Substitutions in a minibinder against a Myb-like domain-containing protein

The target is a Myb-like domain-containing protein from Candidatus Woesearchaeota.

Target sequence: MKQRQELIRPWTSEEEDLLRKTYPTTSDEEIRRIFGRSIESIKGKVYRLRIRRDWRVIKEKLSRKTKERWARIKEGQKNTS

Starting binder sequence: SEEEREIERILRAAVRKYGSLLAFIRAPDDDLSKDAELAAEVGITPEELEGIRQVIREVYEELSPEQREFFLAMVEGQ

Structure prediction before any mutation:
């Protein structure tokens, strides 16, 4: 007999293993493509499994965004010739 | 990388000056003396410091609750 359980896609142990291996170093965009799940579903599972982003990935993002912001400041300064 | 180490150094100095990372990113716009002292301490302009504040706020707000907890622990821990 069909039930509403078909609307729920449980995480398999294979998916959990892959999530543990990939989530720490893989972007949110790529994670969505790998798993075919919403980012909300992925982040919820990450929370329950206590999987964390690698601190280096967070630092790289901060560094890149800061560099972009500081470059815009320098562009404004060059316009004062 | 050297840029990552510099950002991390600035973040830790901000935590020391403001007491927490959240206090730094949520500081009122009128707390200019702490900003001036911090900017001078880490060797950047006040405009560059405000740029870092905005970037950190953006990154923090993108994180899940669990990742926010981890982010704060990594910056404020030790």
């Amino acid at each position: 007999m069909k039930q509403r359980q078909e609307l729920i896609r449980p995480w398999t142990s294979e998916e959990e293993d892959l999530l543990r291996k990939t989530y720490p170093t893989t972007s949110d965009e790529e994670i969505r493509r790998i798993f075919g799940r919403s980012i909300e579903s992925i982040k919820g599972k990450v929370y329950r499994l206590r999987i964390r982003r690698d601190w280096r990935v967070i630092k790289e993002k901060l560094s890149r965004k800061t560099k972009e912001r500081w470059a815009r400041i320098k562009e404004g300064q060059k316009n004062t010739s | 990388s050297e840029e990552e180490r510099e950002i991390e150094r600035i973040l830790r100095a901000a935590v020391r000056k403001y007491g927490s990372l959240l206090a730094f990113i949520r500081a009122p716009d009128d707390d200019l003396s702490k900003d001036a002292e911090l900017a001078a301490e880490v060797g950047i302009t006040p405009e560059e410091l405000e740029g870092i504040r905005q970037v950190i706020r953006e990154v923090y707000e993108e994180l899940s609750p669990e990742q926010r907890e981890f982010f704060l622990a990594m910056v404020e821990g030790q």

All structures and binding outcomes here are computational predictions, and none has been measured.

Ile7, in the binder's first helix, rests against target Ser63 and Thr66. What happens to affinity when Ile7Leu is introduced? Predicted affinity falls, and the starting design remains the current lead. The binder docks differently, with Leu7 meeting target Ile58. The two side chains are the same size, so the position of the branch may matter.

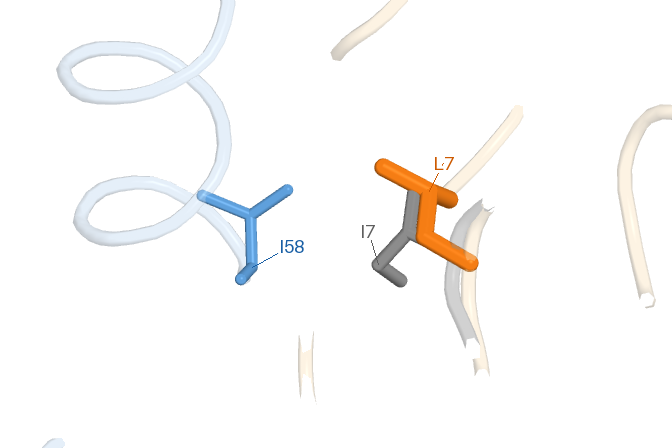
Ile7Leu near target Ile58, with the old binder laid onto the new pose, the old side chain gray, the new one orange and target residues blue. The close-ups each come from a single predicted structure, whose polar contacts are dashed; the discussion ignores those that don't recur across predictions.

Binder Glu62, in the fourth helix, forms salt bridges with target Lys61 and Lys65. Does the Glu62Leu variant gain or lose affinity? It is predicted to lose heavily and is dropped. No reliable docked arrangement emerges, plausibly because leucine cannot pair with the positive lysines.

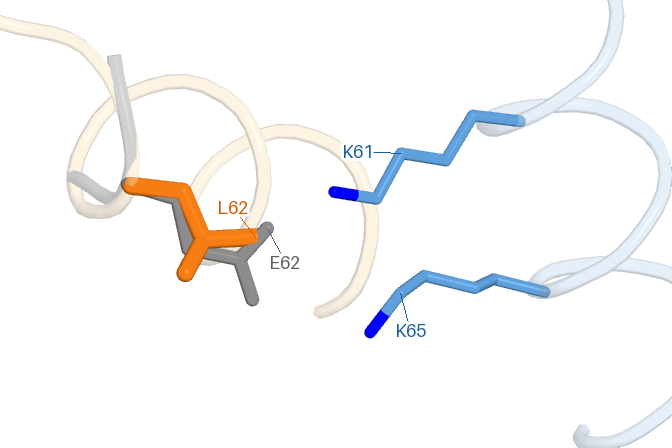
Glu62Leu laid onto the earlier pose, beside target Lys61 and Lys65.

Binder Glu4 lies against target Lys59 and Glu60, and binder Glu47 against target Ile73. Should Glu4Gln/Glu47Met be carried forward? No; the pair is predicted to undermine binding severely. The binder can no longer be placed with confidence. Removing negative charge opposite a basic surface may hurt, but neither substitution can be singled out.

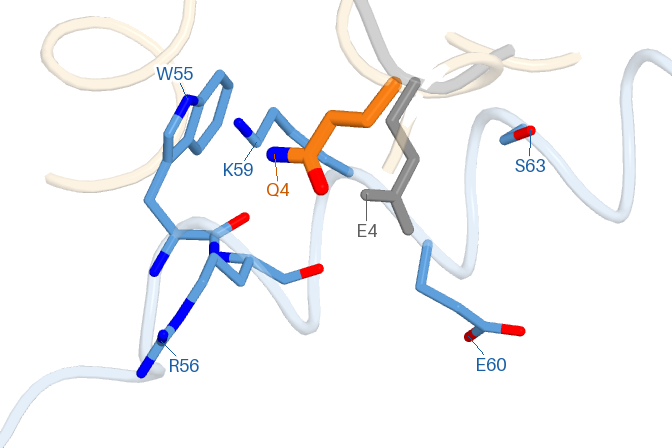
Glu4Gln laid onto the earlier pose, near target Trp55, Lys59, Glu60 and Ser63.

Phe70, in the binder's fifth helix, touches target Arg52 and Trp55. Is the interaction likely to be reinforced by Phe70Gln? No, it is predicted to weaken, so phenylalanine stays. Gln70 touches target Arg52 and Arg53 and hydrogen-bonds to the Arg53 backbone, but it leaves Trp55, and binder Gln67 loses its own bond to that backbone. An aromatic contact seems to have been spent on merely relocating a hydrogen bond.

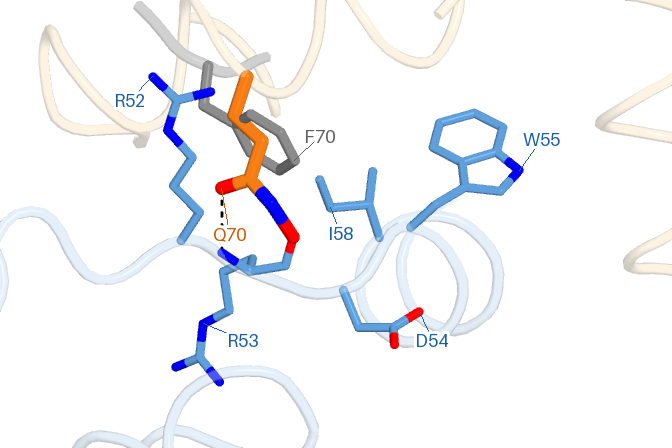
Phe70Gln among target Arg52, Arg53, Trp55 and Ile58.

Binder Gln67 lies along target Arg52 and Arg53, hydrogen-bonding to the backbone of the latter. What happens to affinity with Gln67Asn? Predicted affinity rises sharply, and this variant becomes the current lead. Asn67 keeps those contacts and also bonds to the backbone of target Ile51, while binder Glu61 gains a backbone hydrogen bond with target Lys43. The shorter amide probably fits this target loop better, enough to outweigh like charges drawing close elsewhere.

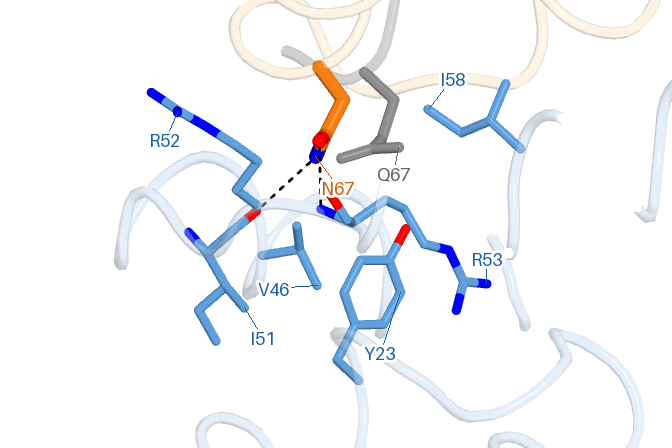
Gln67Asn beside target Ile51, Arg52 and Arg53.

Binder Met74, farther along the fifth helix, leans on target Trp55. Does the Met74Arg variant gain or lose affinity? Neither; computed affinity is about the same, and the current lead stands. Arg74 also leans on Trp55, suggesting that its long side chain can stand in for methionine against the ring.

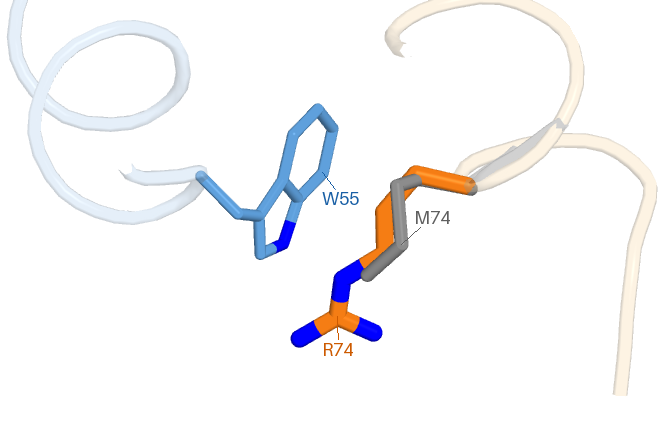
Met74Arg beside target Trp55.

Binder Glu66, early in the fifth helix, touches target Arg50 in the current lead. Should Glu66Lys be adopted? No; modelled binding is far weaker. Lys66 puts a positive charge near Arg50, and the hydrogen bonds from binder Asn67 to target Ile51 and from binder Glu61 to target Lys43 disappear. Repulsion probably unsettles the whole patch.

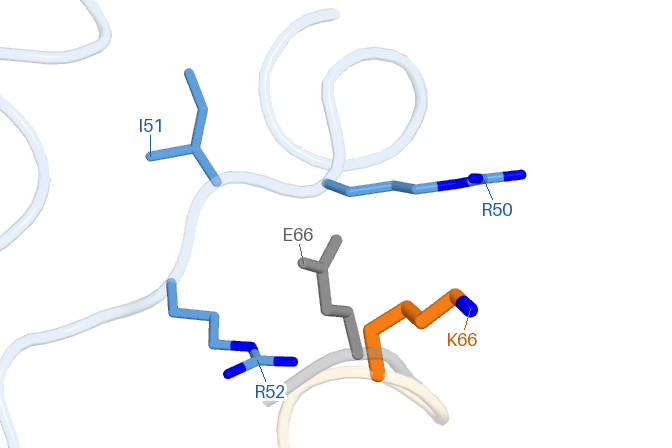
Glu66Lys near target Arg50, Ile51 and Arg52.

Binder Glu48, in the fourth helix, sits against target Trp70 and makes a backbone hydrogen bond to it. Is Glu48Arg likely to reinforce the interaction? No, it is predicted to undermine it badly and is set aside. Arg48 still touches Trp70, but the hydrogen bond goes, and binder Ile44 and Ile52 lose contact with that tryptophan. The longer, positive side chain may disturb the packing around the ring.

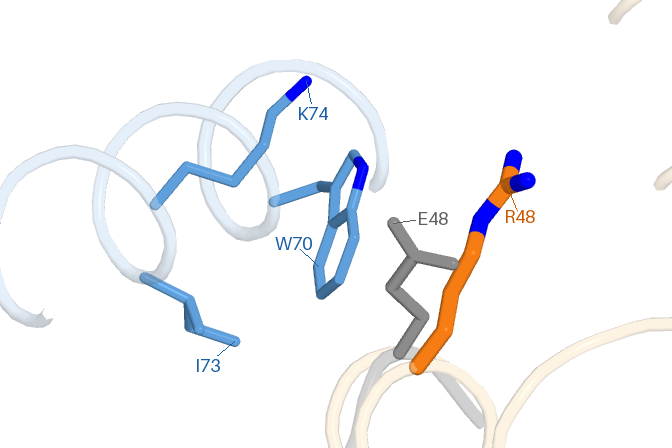
Glu48Arg near target Trp70, Ile73 and Lys74.

In the same helix, binder Gly51 only grazes target Arg69, while binder Ile52 rests on target Thr66 and Trp70. What happens to affinity with Gly51Asp/Ile52Ala? Predicted affinity falls, so the pair is discarded. Asp51 gains a salt bridge with Arg69 and touches target Ile73, but Ala52 scarcely reaches its partners, and binder Ile7 leaves target Ser63 and Thr66. Lost packing may outweigh the new charge pair, though this trial cannot separate the substitutions.

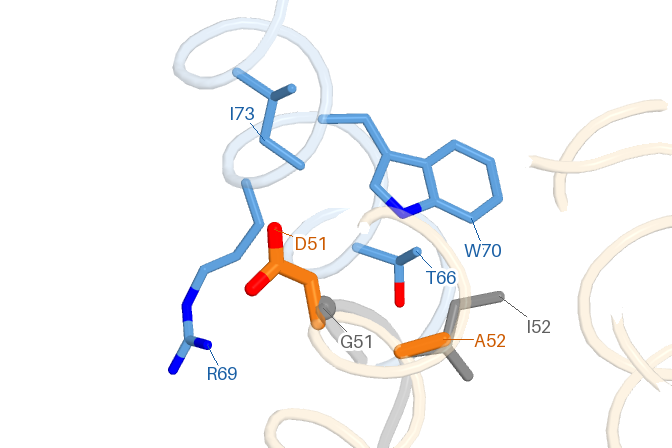
Gly51Asp/Ile52Ala with target Thr66, Arg69, Trp70 and Ile73.

Binder Glu48 and Met74 each contact a target tryptophan, Trp70 and Trp55 respectively. Does the Glu48Thr/Met74Ile variant gain or lose affinity? It loses a great deal in the prediction and is not kept. There is no trustworthy complex to inspect. Both new residues branch close to the backbone, which helices tend to disfavor, but the cause remains uncertain.

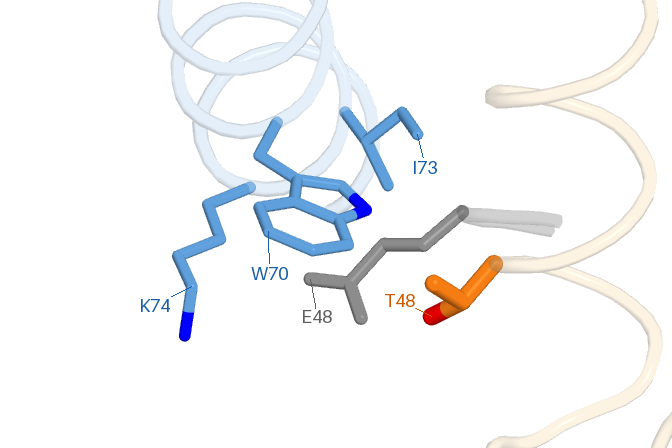
Glu48Thr near target Trp70, Ile73 and Lys74.

Binder Asn67 hydrogen-bonds to the target backbone at Ile51 and Arg53. Should Asn67Leu go into the next design? No; it is expected to weaken binding greatly. The binder adopts another pose, with Leu67 against target Lys67 and Trp70. Leucine is close to asparagine in size, so the missing amide is the likely problem.

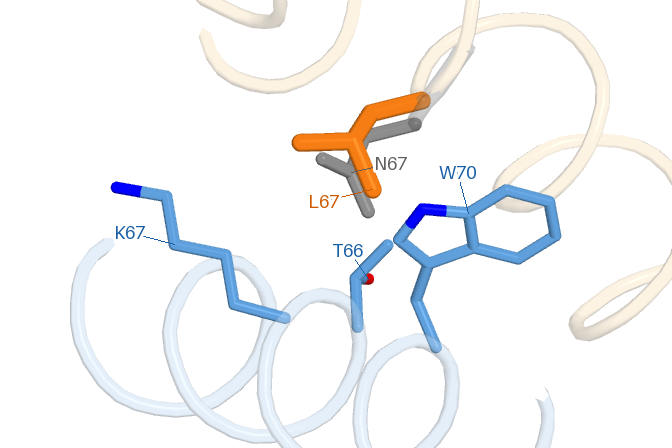
Asn67Leu near target Thr66, Lys67 and Trp70, with the old binder laid onto the new pose.

Binder Glu3, in the first helix, forms a salt bridge with target Lys67, while binder Asn67 holds the target loop. Is the interaction likely to be reinforced by Glu3Thr/Asn67Glu? No, it is predicted to be much weaker, and the current lead stays. Thr3 touches target Ser63 and Lys67 without a salt bridge, and Glu67 touches target Arg53 without the backbone hydrogen bonds. Either loss could contribute.

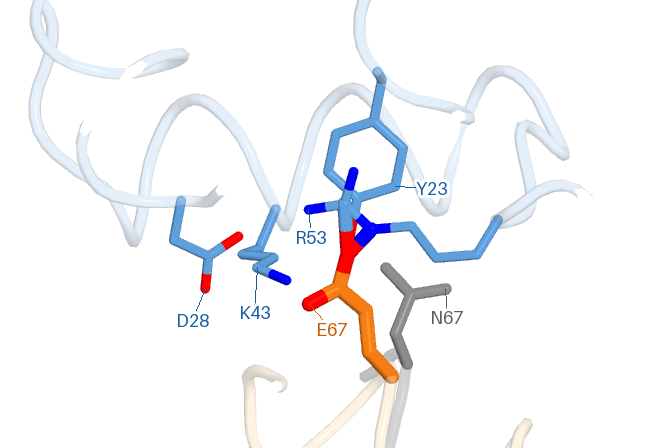
Asn67Glu near target Tyr23, Asp28, Lys43 and Arg53, with the old binder laid onto the new pose.

Ser64, in the loop before the binder's fifth helix, just brushes target Lys43, Val46 and Tyr47. What happens to affinity when Ser64Thr is introduced? Computed affinity rises, making this the current lead. Thr64 now sits properly against those residues. Its extra methyl group probably fills a small gap while the hydroxyl is preserved.

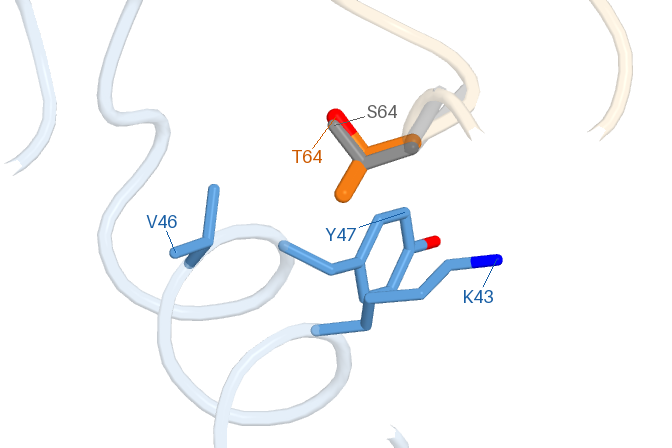
Ser64Thr beside target Lys43, Val46 and Tyr47.

Binder Asn67 still bonds to the backbone of target Ile51 and Arg53. Does the Asn67Met variant gain or lose affinity? It suffers a large predicted loss, so asparagine remains. The pose shifts, Met67 meets target Trp70, and binder Thr64 leaves target Val46. A flexible hydrophobic side chain apparently cannot replace the short amide any more than leucine can.

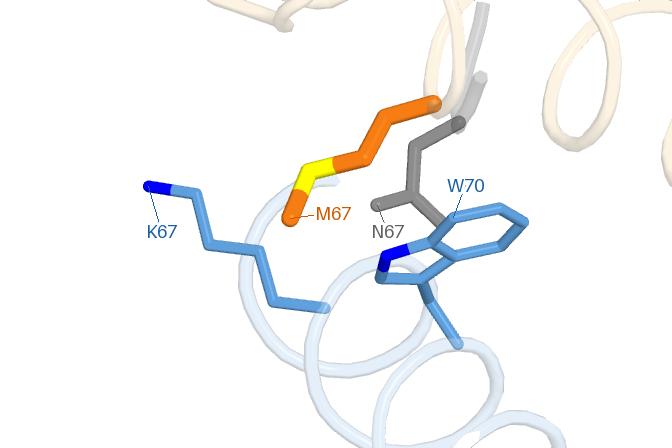
Asn67Met near target Lys67 and Trp70, with the old binder laid onto the new pose.

Binder Val75, late in the fifth helix, nestles against target Trp55. Should Val75Tyr be carried forward? No; predicted binding weakens. Tyr75 contacts target Leu62 instead of Trp55, which suggests that the ring is too bulky for the space valine occupies.

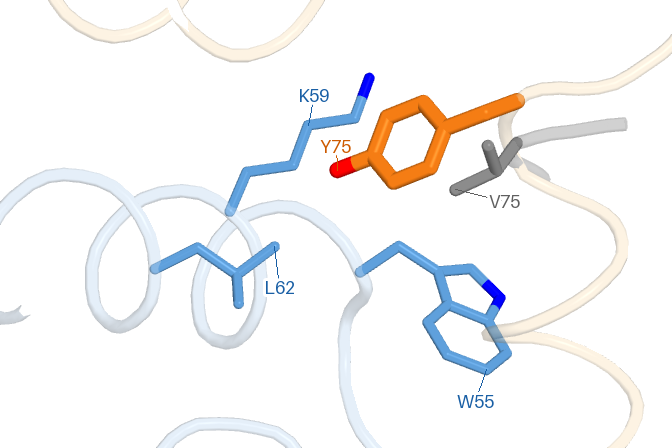
Val75Tyr with target Trp55, Lys59 and Leu62.

In the current lead, binder Glu66 forms a salt bridge with target Arg52, and binder Met74 lies on target Trp55. Is Glu66Asp/Met74Arg likely to reinforce the interaction? Yes, modelled binding strengthens, and both substitutions enter the current lead. Asp66 pairs with target Arg50, Arg74 stays on Trp55, and binder Glu62 gains a salt bridge with target Lys65. Met74Arg alone makes little difference in an earlier design, so the shorter acid is the likelier contributor, although it is not tested alone.

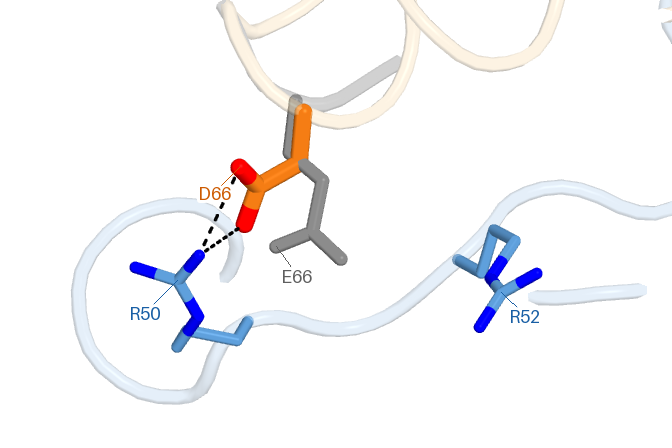
Glu66Asp near target Arg50 and Arg52.

Binder Glu47, in the fourth helix, touches target Ile73 and hydrogen-bonds to target Gln77. What happens to affinity with Glu47Leu? Predicted affinity holds about steady, and the current lead is retained. Leu47 keeps the Ile73 contact and gives up the hydrogen bond. That bond may be worth little, or hydrophobic contact may make up for it.

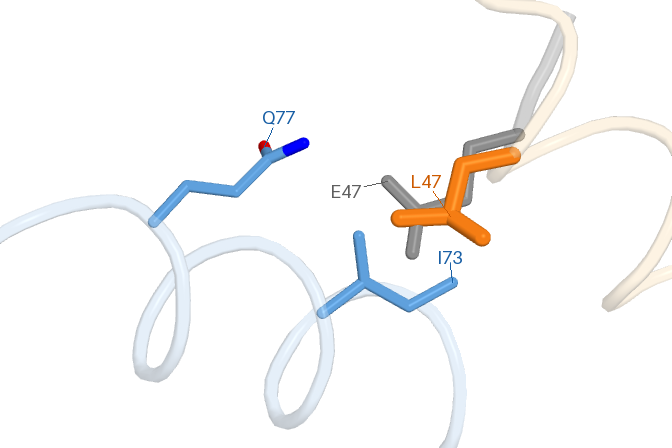
Glu47Leu beside target Ile73 and Gln77.

Binder Ile52 now rests on target Thr66, while binder Ile56, a helical turn away, hardly reaches target Leu62. Does the Ile52Ala/Ile56Leu variant gain or lose affinity? Neither; predicted affinity is roughly unchanged, and the pair is not adopted. Ala52 only skims target Thr66 and Trp70, whereas Leu56 and binder Leu11 settle against Leu62. Packing gained in one place may offset contacts lost in others.

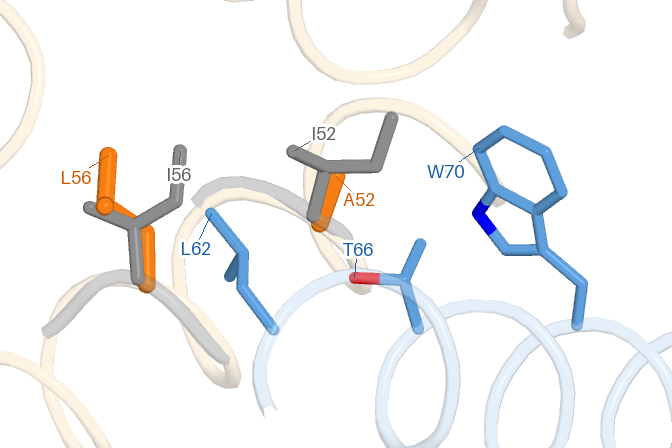
Ile52Ala/Ile56Leu with target Leu62, Thr66 and Trp70.

The best design overall carries Ser64Thr/Glu66Asp/Asn at position 67 and Arg at position 74, that is, Ser64Thr/Glu66Asp/Gln67Asn/Met74Arg, and is predicted to bind far better than the start.

Final binder sequence: SEEEREIERILRAAVRKYGSLLAFIRAPDDDLSKDAELAAEVGITPEELEGIRQVIREVYEELTPDNREFFLARVEGQ

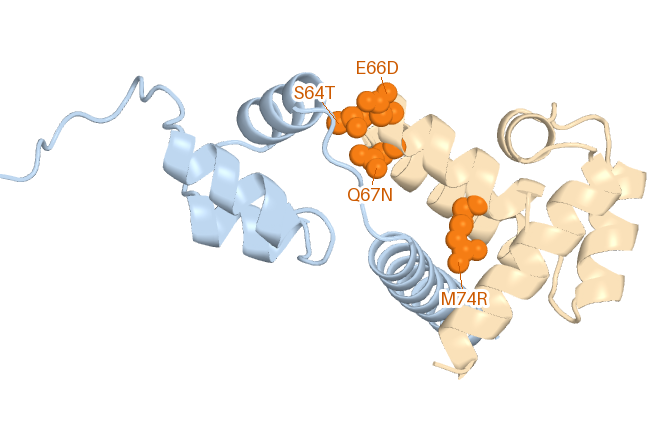
The final complex, with the target pale blue, the binder pale orange and side chains that differ from the start as orange spheres.

So what does this target want from a binder? The predictions most clearly favor a short amide, asparagine, at binder position 67, where it can bond to the backbone of target Ile51 and Arg53. Nearby, they favor threonine at 64 against target Lys43, Val46 and Tyr47. They also favor acids opposite the target's positive charges: glutamate at 62 facing Lys61 and Lys65, and probably aspartate at 66 facing Arg50.

Packing carries much of the remaining modelled interface. Binder Phe70, Phe71 and the compact Val75 gather around target Trp55, with either methionine or arginine at 74. Binder Ile7, Val55 and Val59 line the target helix around Leu62, and binder Ile44 and Glu48 meet target Trp70, although positions 44, 55, 59 and 71 are not varied here. Binder position 47 accepts glutamate or leucine.

The predictions argue against hydrophobic replacements at binder positions 62 and 67, positive charge at 48 or 66, leucine at 7, glutamine at 70 and a bulky ring at 75. They favor small adjustments of length and shape that improve the fit while preserving the contacts around them.